The target is a Bacteroidota protein that contains a Por secretion system C-terminal sorting domain. Its binding site is a set of strands and adjoining loops, which a 77-residue minibinder meets with its second and third helices. None of these binders has been made or assayed, and all structures and outcomes are computed.

Target sequence: MKTFIFATAIAMMLSISLQASTGGKTGTMKAKVHIFQTNTESVDVYVAKIPGQLVKVTICSASGTPLMKTRIKKQGSRYLRYHLNGLPAGSYDVLVEQNGEVISEMKIQK

Starting binder sequence: DAEFEAILQLESDDEALFRFMALLEAMIARRDASGSEEERERIDRTAPRYIRRFTRFAERLMLAELRRQRQGGGADQ

The predicted pose of the binder on its target:
């Protein structure tokens, strides 16, 4: 898991979200998350948050089996690129959670 | 580039953050769609600098939002 994150050439540090377009000021501080896919062999996630907020990013199979998981806590905003090269073609789900609540999700195709 | 610098001049934090995300996605899309190894390498050399700038900017915006929430909610449980 750790080596996958370091193997990503572009995505060593940072992330932000389009789901956050739901509002600029909320009653609770939510991380802003952007999930996007620019090719079939990867998916990108940008998380904007403050240091100390726990955010988990999980890539699941169509059956719900977690395949890849990243926890971000001490760091602030992060950009992540997940490489899907070793996975079968098909549908996958990207889930982003904060404090046990799913704050963003996207179904992707490989 | 001039597009990234223009975002830093926007008065609305939400619009600025939205535009950051759109430009990041567009840059990555261009990189991945390019048939030119030279263009892909150029983007790979420059993208980390812009992503680091985005991160510092995004953290500042998120901290400002947190301060507003604490001020707005300070009297209630």
């Amino acid at each position: 898991m750790k080596t996958f994150i370091f193997a990503t050439a572009i995505a060593m540090m940072l992330s932000i979200s389009l789901q956050a377009s739901t509002g600029g000021k909320t009653g609770t501080m939510k991380a802003k998350v952007h999930i996007f896919q620019t090719n079939t062999e990867s998916v990108d996630v940008y998380v904007a948050k403050i240091p100390g907020q726990l955010v988990k990013v999980t890539i699941c199979s169509a059956s719900g089996t977690p395949l890849m998981k990243t926890r971000i806590k001490k760091q602030g905003s992060r950009y992540l690129r997940y490489h899907l090269n070793g996975l079968p073609a098909g549908s996958y789900d990207v889930l982003v959670e904060q404090n046990g609540e799913v704050i963003s999700e996207m179904k992707i195709q490989k | 580039d001039a597009e990234f610098e223009a975002i830093l001049q926007l008065e609305s934090d939400d619009e600025a953050l939205f535009r950051f995300m759109a430009l990041l996605e567009a840059m990555i899309a261009r990189r991945d769609a390019s048939g030119s190894e030279e263009e892909r390498e150029r983007i790979d050399r420059t993208a980390p600098r812009y992503i680091r700038r985005f991160t510092r900017f995004a953290e500042r915006l998120m901290l400002a939002e947190l301060r507003r929430q604490r001020q707005g909610g300070g009297a209630d449980q």

Each trial is compared with the parent sequence, meaning the best design up to that point.

In trial 1, should the binder carry aspartate 13 to isoleucine, its predicted affinity will rise sharply. Asp13 has no stable partner, whereas Ile13 rests against target Lys32, probably using the hydrocarbon stretch of the lysine side chain. The binder shifts, bringing its Leu17 onto target His34 and Tyr46 while giving up other contacts, including a hydrogen bond from its Glu25 to that histidine. Ile13 is carried forward.

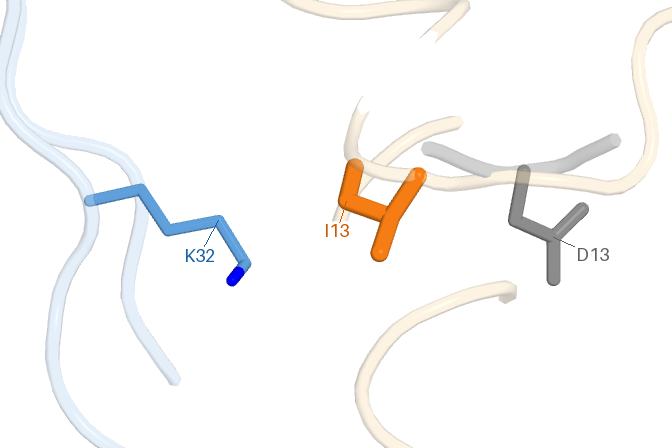
Aspartate 13 to isoleucine beside target Lys32, with the old side chain in gray, the new one in orange and the target residue in blue. The close-ups each come from a single predicted structure, whose polar contacts are dashed; the description keeps to bonds found in a majority of the models.

In trial 2, where leucine 17 to glutamate, isoleucine 51 to serine and glutamate 59 to methionine are combined, predicted affinity drops steeply. In the parent sequence, Leu17 lies against target Lys32, His34, Tyr46 and Ala48, Ile51 against target Tyr79, and Glu59 against target Pro51. The variant cannot be placed reliably, so its contacts are unknown. Burying a charge at position 17 may be costly, but the swaps cannot be judged separately. None is kept.

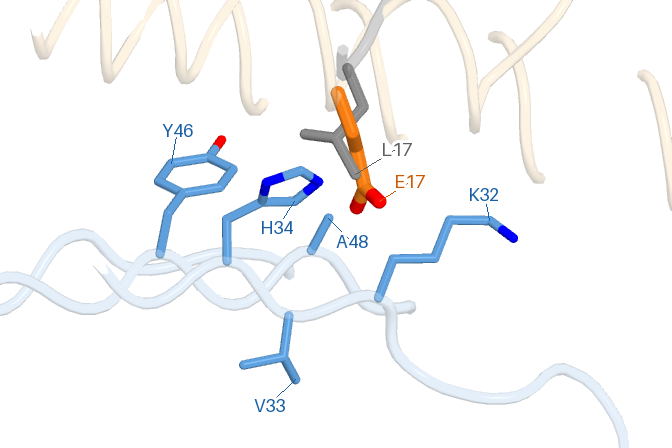
Leucine 17 to glutamate, with the variant overlaid on the earlier pose near target Lys32, His34 and Tyr46.

In trial 3, upon swapping isoleucine 28 to tyrosine, the complex is predicted to form more readily. Ile28 touches target Phe36 and Thr38, while Tyr28 keeps Phe36 and reaches target Arg81. An aromatic ring suits both a phenyl ring and a flat guanidinium group, which may outweigh the salt bridge lost between binder Asp32 and Arg81 as the binder resettles. Tyr28 joins the parent sequence.

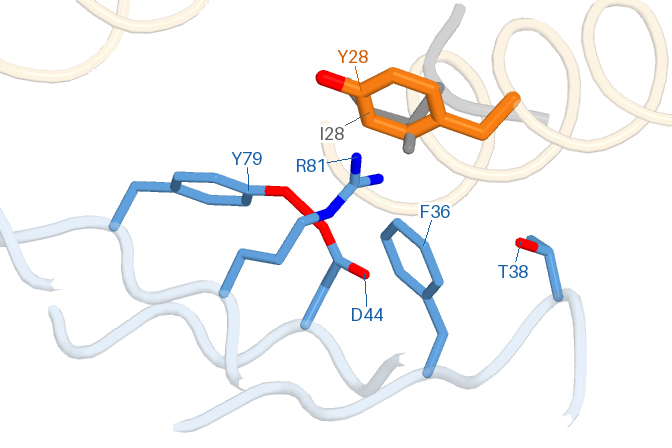
Isoleucine 28 to tyrosine among target Phe36, Thr38, Asp44, Tyr79 and Arg81.

In trial 4, should the binder carry glutamate 59 to glycine, its modelled affinity will fall sharply. Glu59 leans on target Pro51, but glycine only grazes target Ser77, and binder Asp32 loses its hydrogen bonds to target Thr38 and Asn39. Glycine may also loosen the third helix. Added contacts at binder Tyr28 apparently do not compensate, and the swap is dropped.

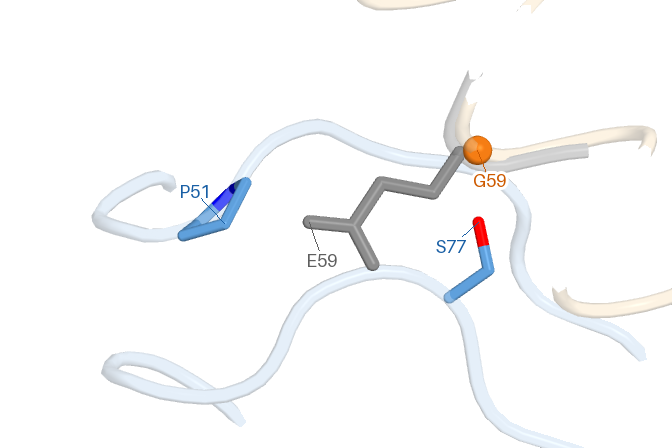
Glutamate 59 to glycine near target Pro51 and Ser77.

In trial 5, where alanine 29 is changed to arginine, predicted affinity is essentially preserved. Ala29 scarcely reaches target Thr38, whereas Arg29 lies against it and hydrogen-bonds to the backbone of target Gln37. The cost of ordering a long, flexible side chain may cancel the gain. The parent sequence stands.

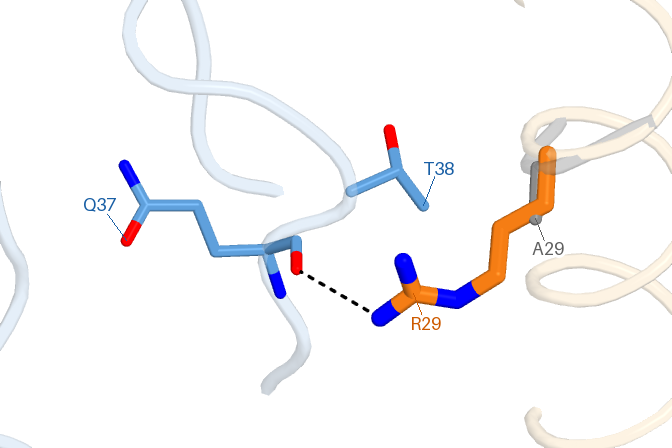
Alanine 29 to arginine beside target Gln37 and Thr38.

In trial 6, upon swapping leucine 17 to threonine, the complex is expected to form far less readily. Leu17 spans target Lys32, Val33, His34 and Tyr46, but threonine retains only the histidine and tyrosine, and binder Asp14 also comes away from Lys32. A shorter, partly polar side chain seems to underfill this patch, and leucine stays.

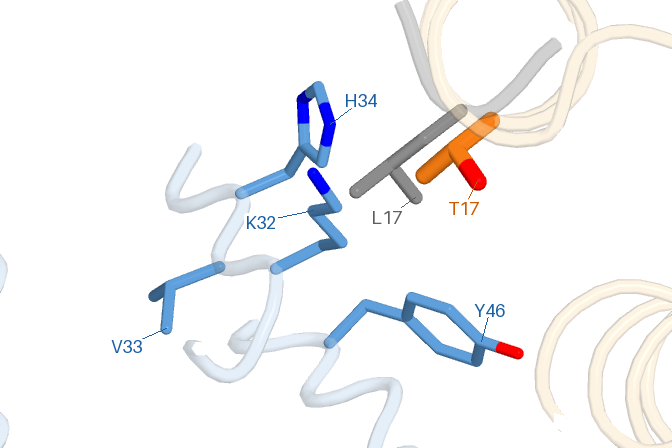
Leucine 17 to threonine with target Lys32, Val33, His34 and Tyr46.

In trial 7, should the binder carry leucine 17 to phenylalanine, its computed affinity will fall. The ring keeps all of leucine's partners and adds target Ala48. However, the binder moves, and although its Glu25 regains the hydrogen bond to target His34, its Asp14 leaves target Lys32 and its Met21 leaves target Phe36. The extra bulk probably disturbs neighboring packing, and the swap is not kept.

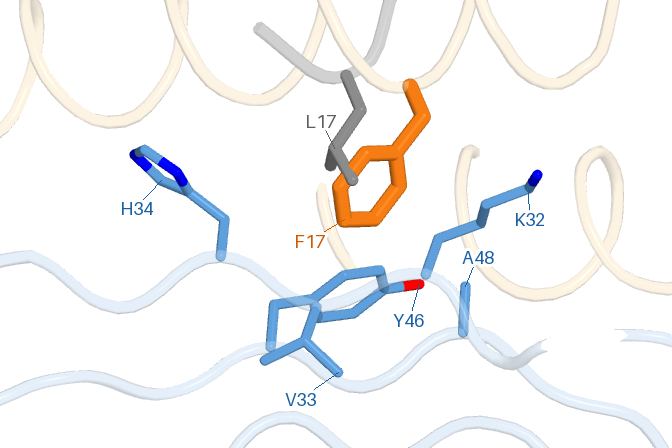
Leucine 17 to phenylalanine with target Lys32, Val33, His34, Tyr46 and Ala48.

In trial 8, where phenylalanine 18 to proline, alanine 29 to arginine and glutamate 59 to aspartate are combined, predicted affinity climbs. Pro18 largely gives up the phenylalanine's contact with target His34, and Arg29 again engages target Gln37 and Thr38. The shorter Asp59 trades contact with target Pro51 for hydrogen bonds to the backbone and side chain of target Ser77. These bonds are a plausible source of the gain, since Arg29 alone is neutral, but neither Asp59 nor Pro18 is tried singly. All three swaps enter the parent sequence.

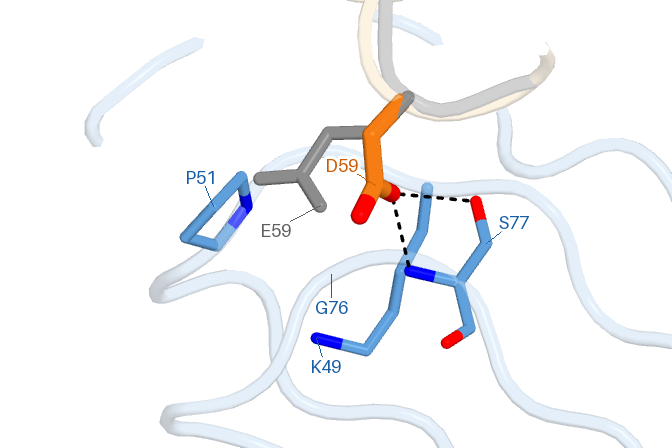
Glutamate 59 to aspartate among target Lys49, Pro51, Gly76 and Ser77.

In trial 9, upon swapping aspartate 14 to serine, the modelled complex forms about as readily. Asp14 makes a salt bridge with target Lys32, which serine only brushes. The bridge seems to be worth little, as is common when water competes for the charges. Asp14 remains.

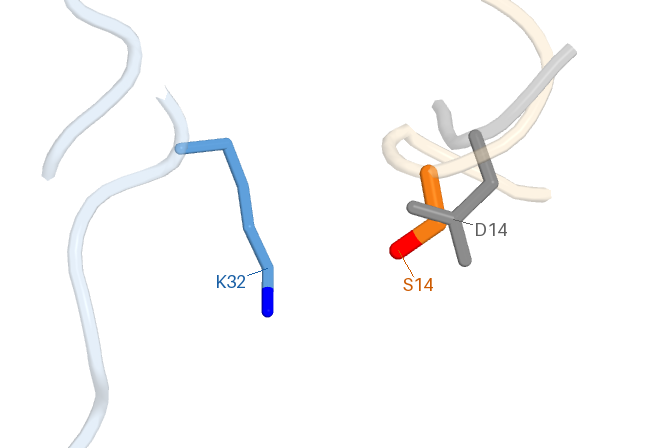
Aspartate 14 to serine beside target Lys32.

In trial 10, should the binder carry aspartate 14 to asparagine, its predicted affinity will hold steady. A hydrogen bond from the neutral amide replaces the salt bridge to target Lys32, again suggesting that this position needs no negative charge. The parent sequence is unchanged.

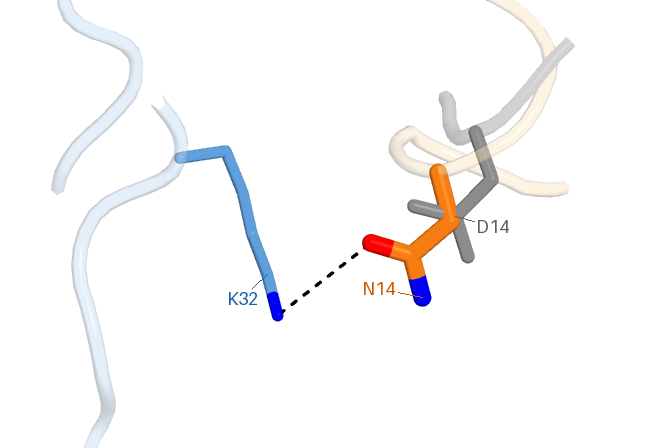
Aspartate 14 to asparagine beside target Lys32.

In trial 11, where leucine 17 is changed to histidine, computed affinity drops steeply. Histidine meets the same target residues as leucine, but binder Ile13, Met21 and Arg29 lose their respective contacts with target Ala48, Phe36 and Gln37. A polar ring is probably costly to strip of water here, and its flat shape may fit poorly. The swap is discarded.

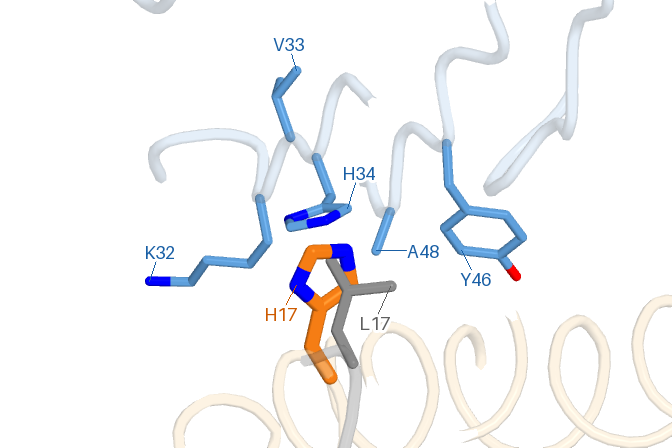
Leucine 17 to histidine with target Lys32, Val33, His34, Tyr46 and Ala48.

In trial 12, upon swapping aspartate 14 to phenylalanine, leucine 24 to phenylalanine and methionine 62 to glutamine, the complex is predicted to form far less readily. Phe14 replaces the salt bridge to target Lys32 with packing, and Phe24 keeps leucine's contacts with target Phe36 and Tyr79. Met62 spans target Met29, Lys32, Ala48 and Lys49, whereas the polar Gln62 loses both lysines. That loss may matter, though the added rings could share the blame. None of the swaps is retained.

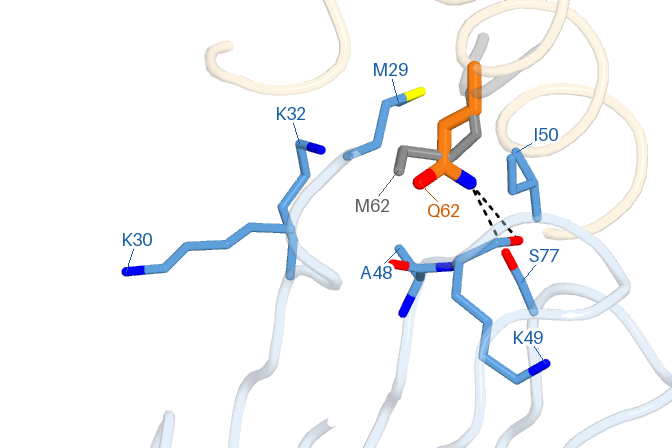
Methionine 62 to glutamine among target residues including Met29, Lys32, Ala48 and Lys49.

In trial 13, should the binder carry leucine 17 to phenylalanine, threonine 55 to isoleucine and leucine 63 to glutamate, its expected affinity will fall sharply. Phe17 again adds target Ala48 in a displaced pose. Ile55 touches target Tyr46 but lacks the hydroxyl with which threonine hydrogen-bonds to it, and Glu63 abandons leucine's contact with target Ile50. The fall exceeds that of Phe17 alone in trial 7, hinting that one or both of the other swaps add harm. All three are dropped.

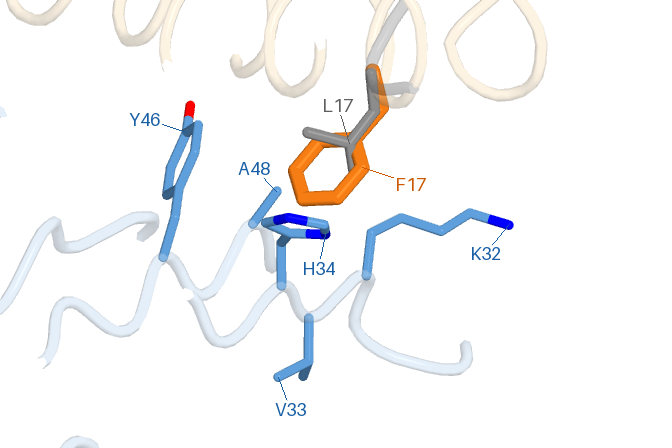
Leucine 17 to phenylalanine, with the old binder overlaid on the new pose near target Lys32, His34, Tyr46 and Ala48.

In trial 14, where leucine 24 is changed to methionine, modelled affinity is preserved. Both side chains sit against target Phe36 and Tyr79, which appear to accept either nonpolar shape. Extra contacts from binder Phe20 and Met21 to the target's tyrosines bring no clear benefit, and Leu24 stays.

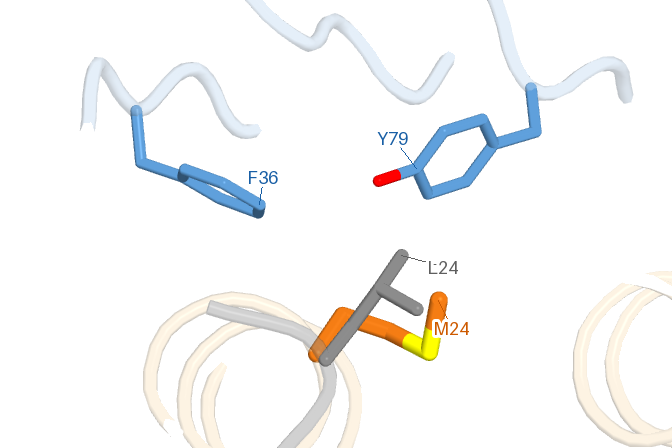
Leucine 24 to methionine beside target Phe36 and Tyr79.

In trial 15, upon swapping leucine 63 to isoleucine, the complex is expected to form about as readily. Leu63 rests on target Ile50, while its isomer only skims it, so close packing here seems dispensable. The parent sequence keeps leucine.

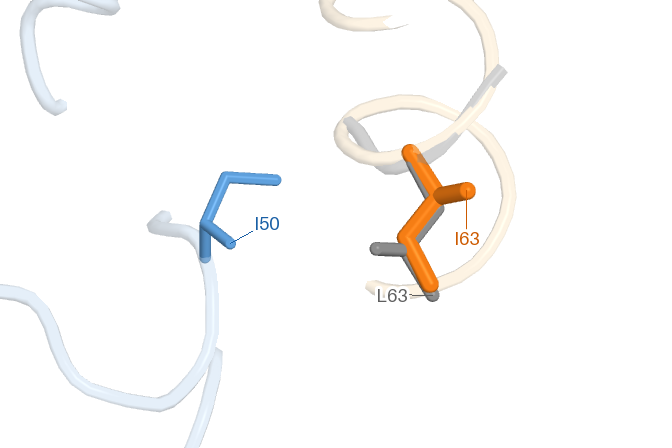
Leucine 63 to isoleucine near target Ile50, with the old binder overlaid on the new pose.

In trial 16, should the current parent sequence carry leucine 17 to phenylalanine alone, its predicted affinity will fall. The ring once more gains target Ala48, but binder Ile13 loses that residue, and binder Met21 and Leu24 both part from target Phe36. As in trial 7, a local gain seems to cost packing along the helix, and leucine is retained.

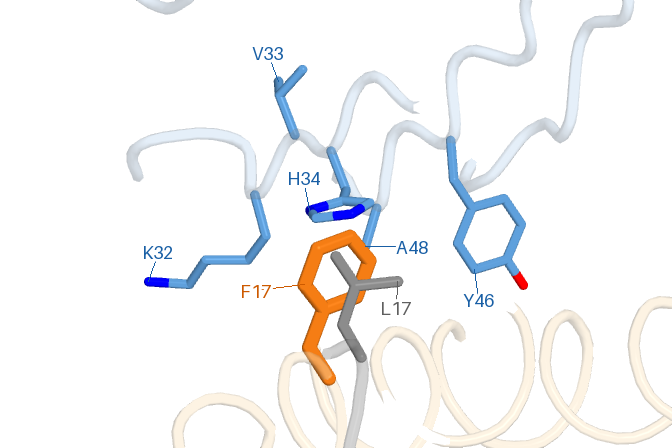
Leucine 17 to phenylalanine among target Lys32, Val33, His34, Tyr46 and Ala48.

In trial 17, where glutamate 25 is changed to alanine, computed affinity is about the same. Alanine still touches target Phe36, suggesting that the carboxylate contributes little. Binder Arg29 loses its hydrogen bond to the backbone of target Gln37 without evident cost. The swap is not adopted.

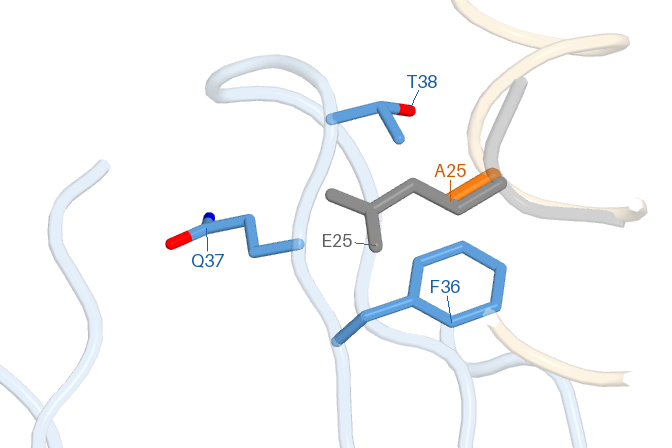
Glutamate 25 to alanine near target Phe36, Gln37 and Thr38.

In trial 18, upon swapping arginine 70 to lysine, the modelled complex forms about as readily. Arg70 makes only glancing contact with target Thr26, and lysine finds no lasting partner. Keeping the same charge at the rim of the site presumably changes little, and Arg70 remains.

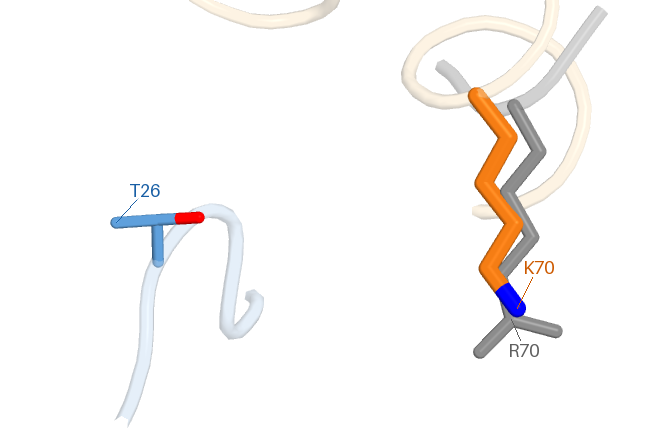
Arginine 70 to lysine near target Thr26.

In trial 19, should the binder carry leucine 66 to tyrosine, its predicted affinity will hold steady. Either residue lies against target Met29 and Ile50, so these loops seem to accommodate a larger ring without rewarding it. The parent sequence stands.

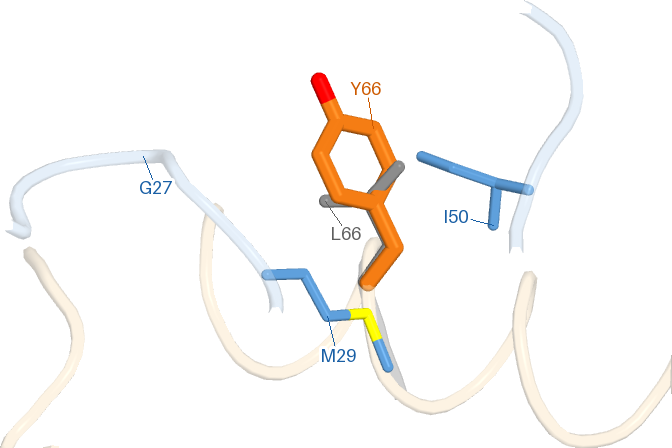
Leucine 66 to tyrosine near target Gly27, Met29 and Ile50, with the old binder overlaid on the new pose.

The best design overall is that of trial 8, which differs from the start by Ile13, Pro18, Tyr28, Arg29 and Asp59. Its interface is modelled with confidence, and it is predicted to bind far better than the starting binder.

Final binder sequence: DAEFEAILQLESIDEALPRFMALLEAMYRRRDASGSEEERERIDRTAPRYIRRFTRFADRLMLAELRRQRQGGGADQ

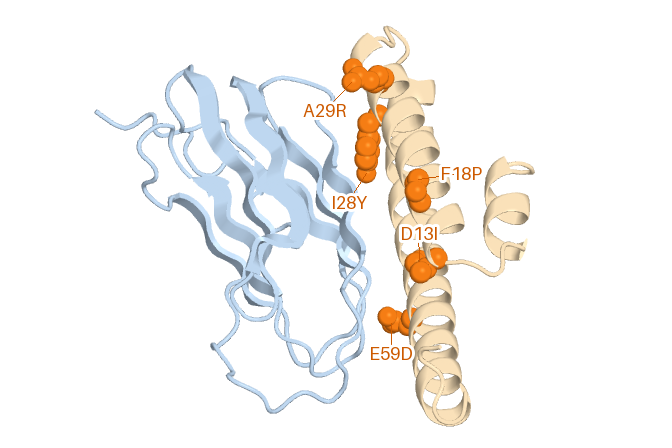
The whole final complex, with the target in pale blue, the binder in pale orange and side chains that differ from the start as orange spheres.

Against this target, the predictions favor a largely nonpolar stripe along the binder's second helix. Ile13 covers target Lys32 and Ala48, binder Met21 and Leu24 meet the aromatic surface around target Phe36, and binder Tyr28 reaches from there to target Arg81. Binder position 17 is the most demanding of those varied. It favors leucine against target Lys32, Val33, His34 and Tyr46, with bulkier phenylalanine predicted to be worse and polar threonine or histidine much worse.

On the third helix, the favored design has Thr55 and Asp59 hydrogen-bonding to target Tyr46 and Ser77, respectively. Binder Ile51 lies on target Tyr79, and binder Met62 near target Met29 and Ala48, although the evidence for all four residues comes from combined swaps. Binder positions 14, 24, 25, 29, 63, 66 and 70 tolerate the single swaps tried, and polar contacts at 14 and 29 appear to count for little. The predictions argue against replacing Leu17, against glycine at 59 and, less certainly, against polar or charged side chains at 51, 62 and 63.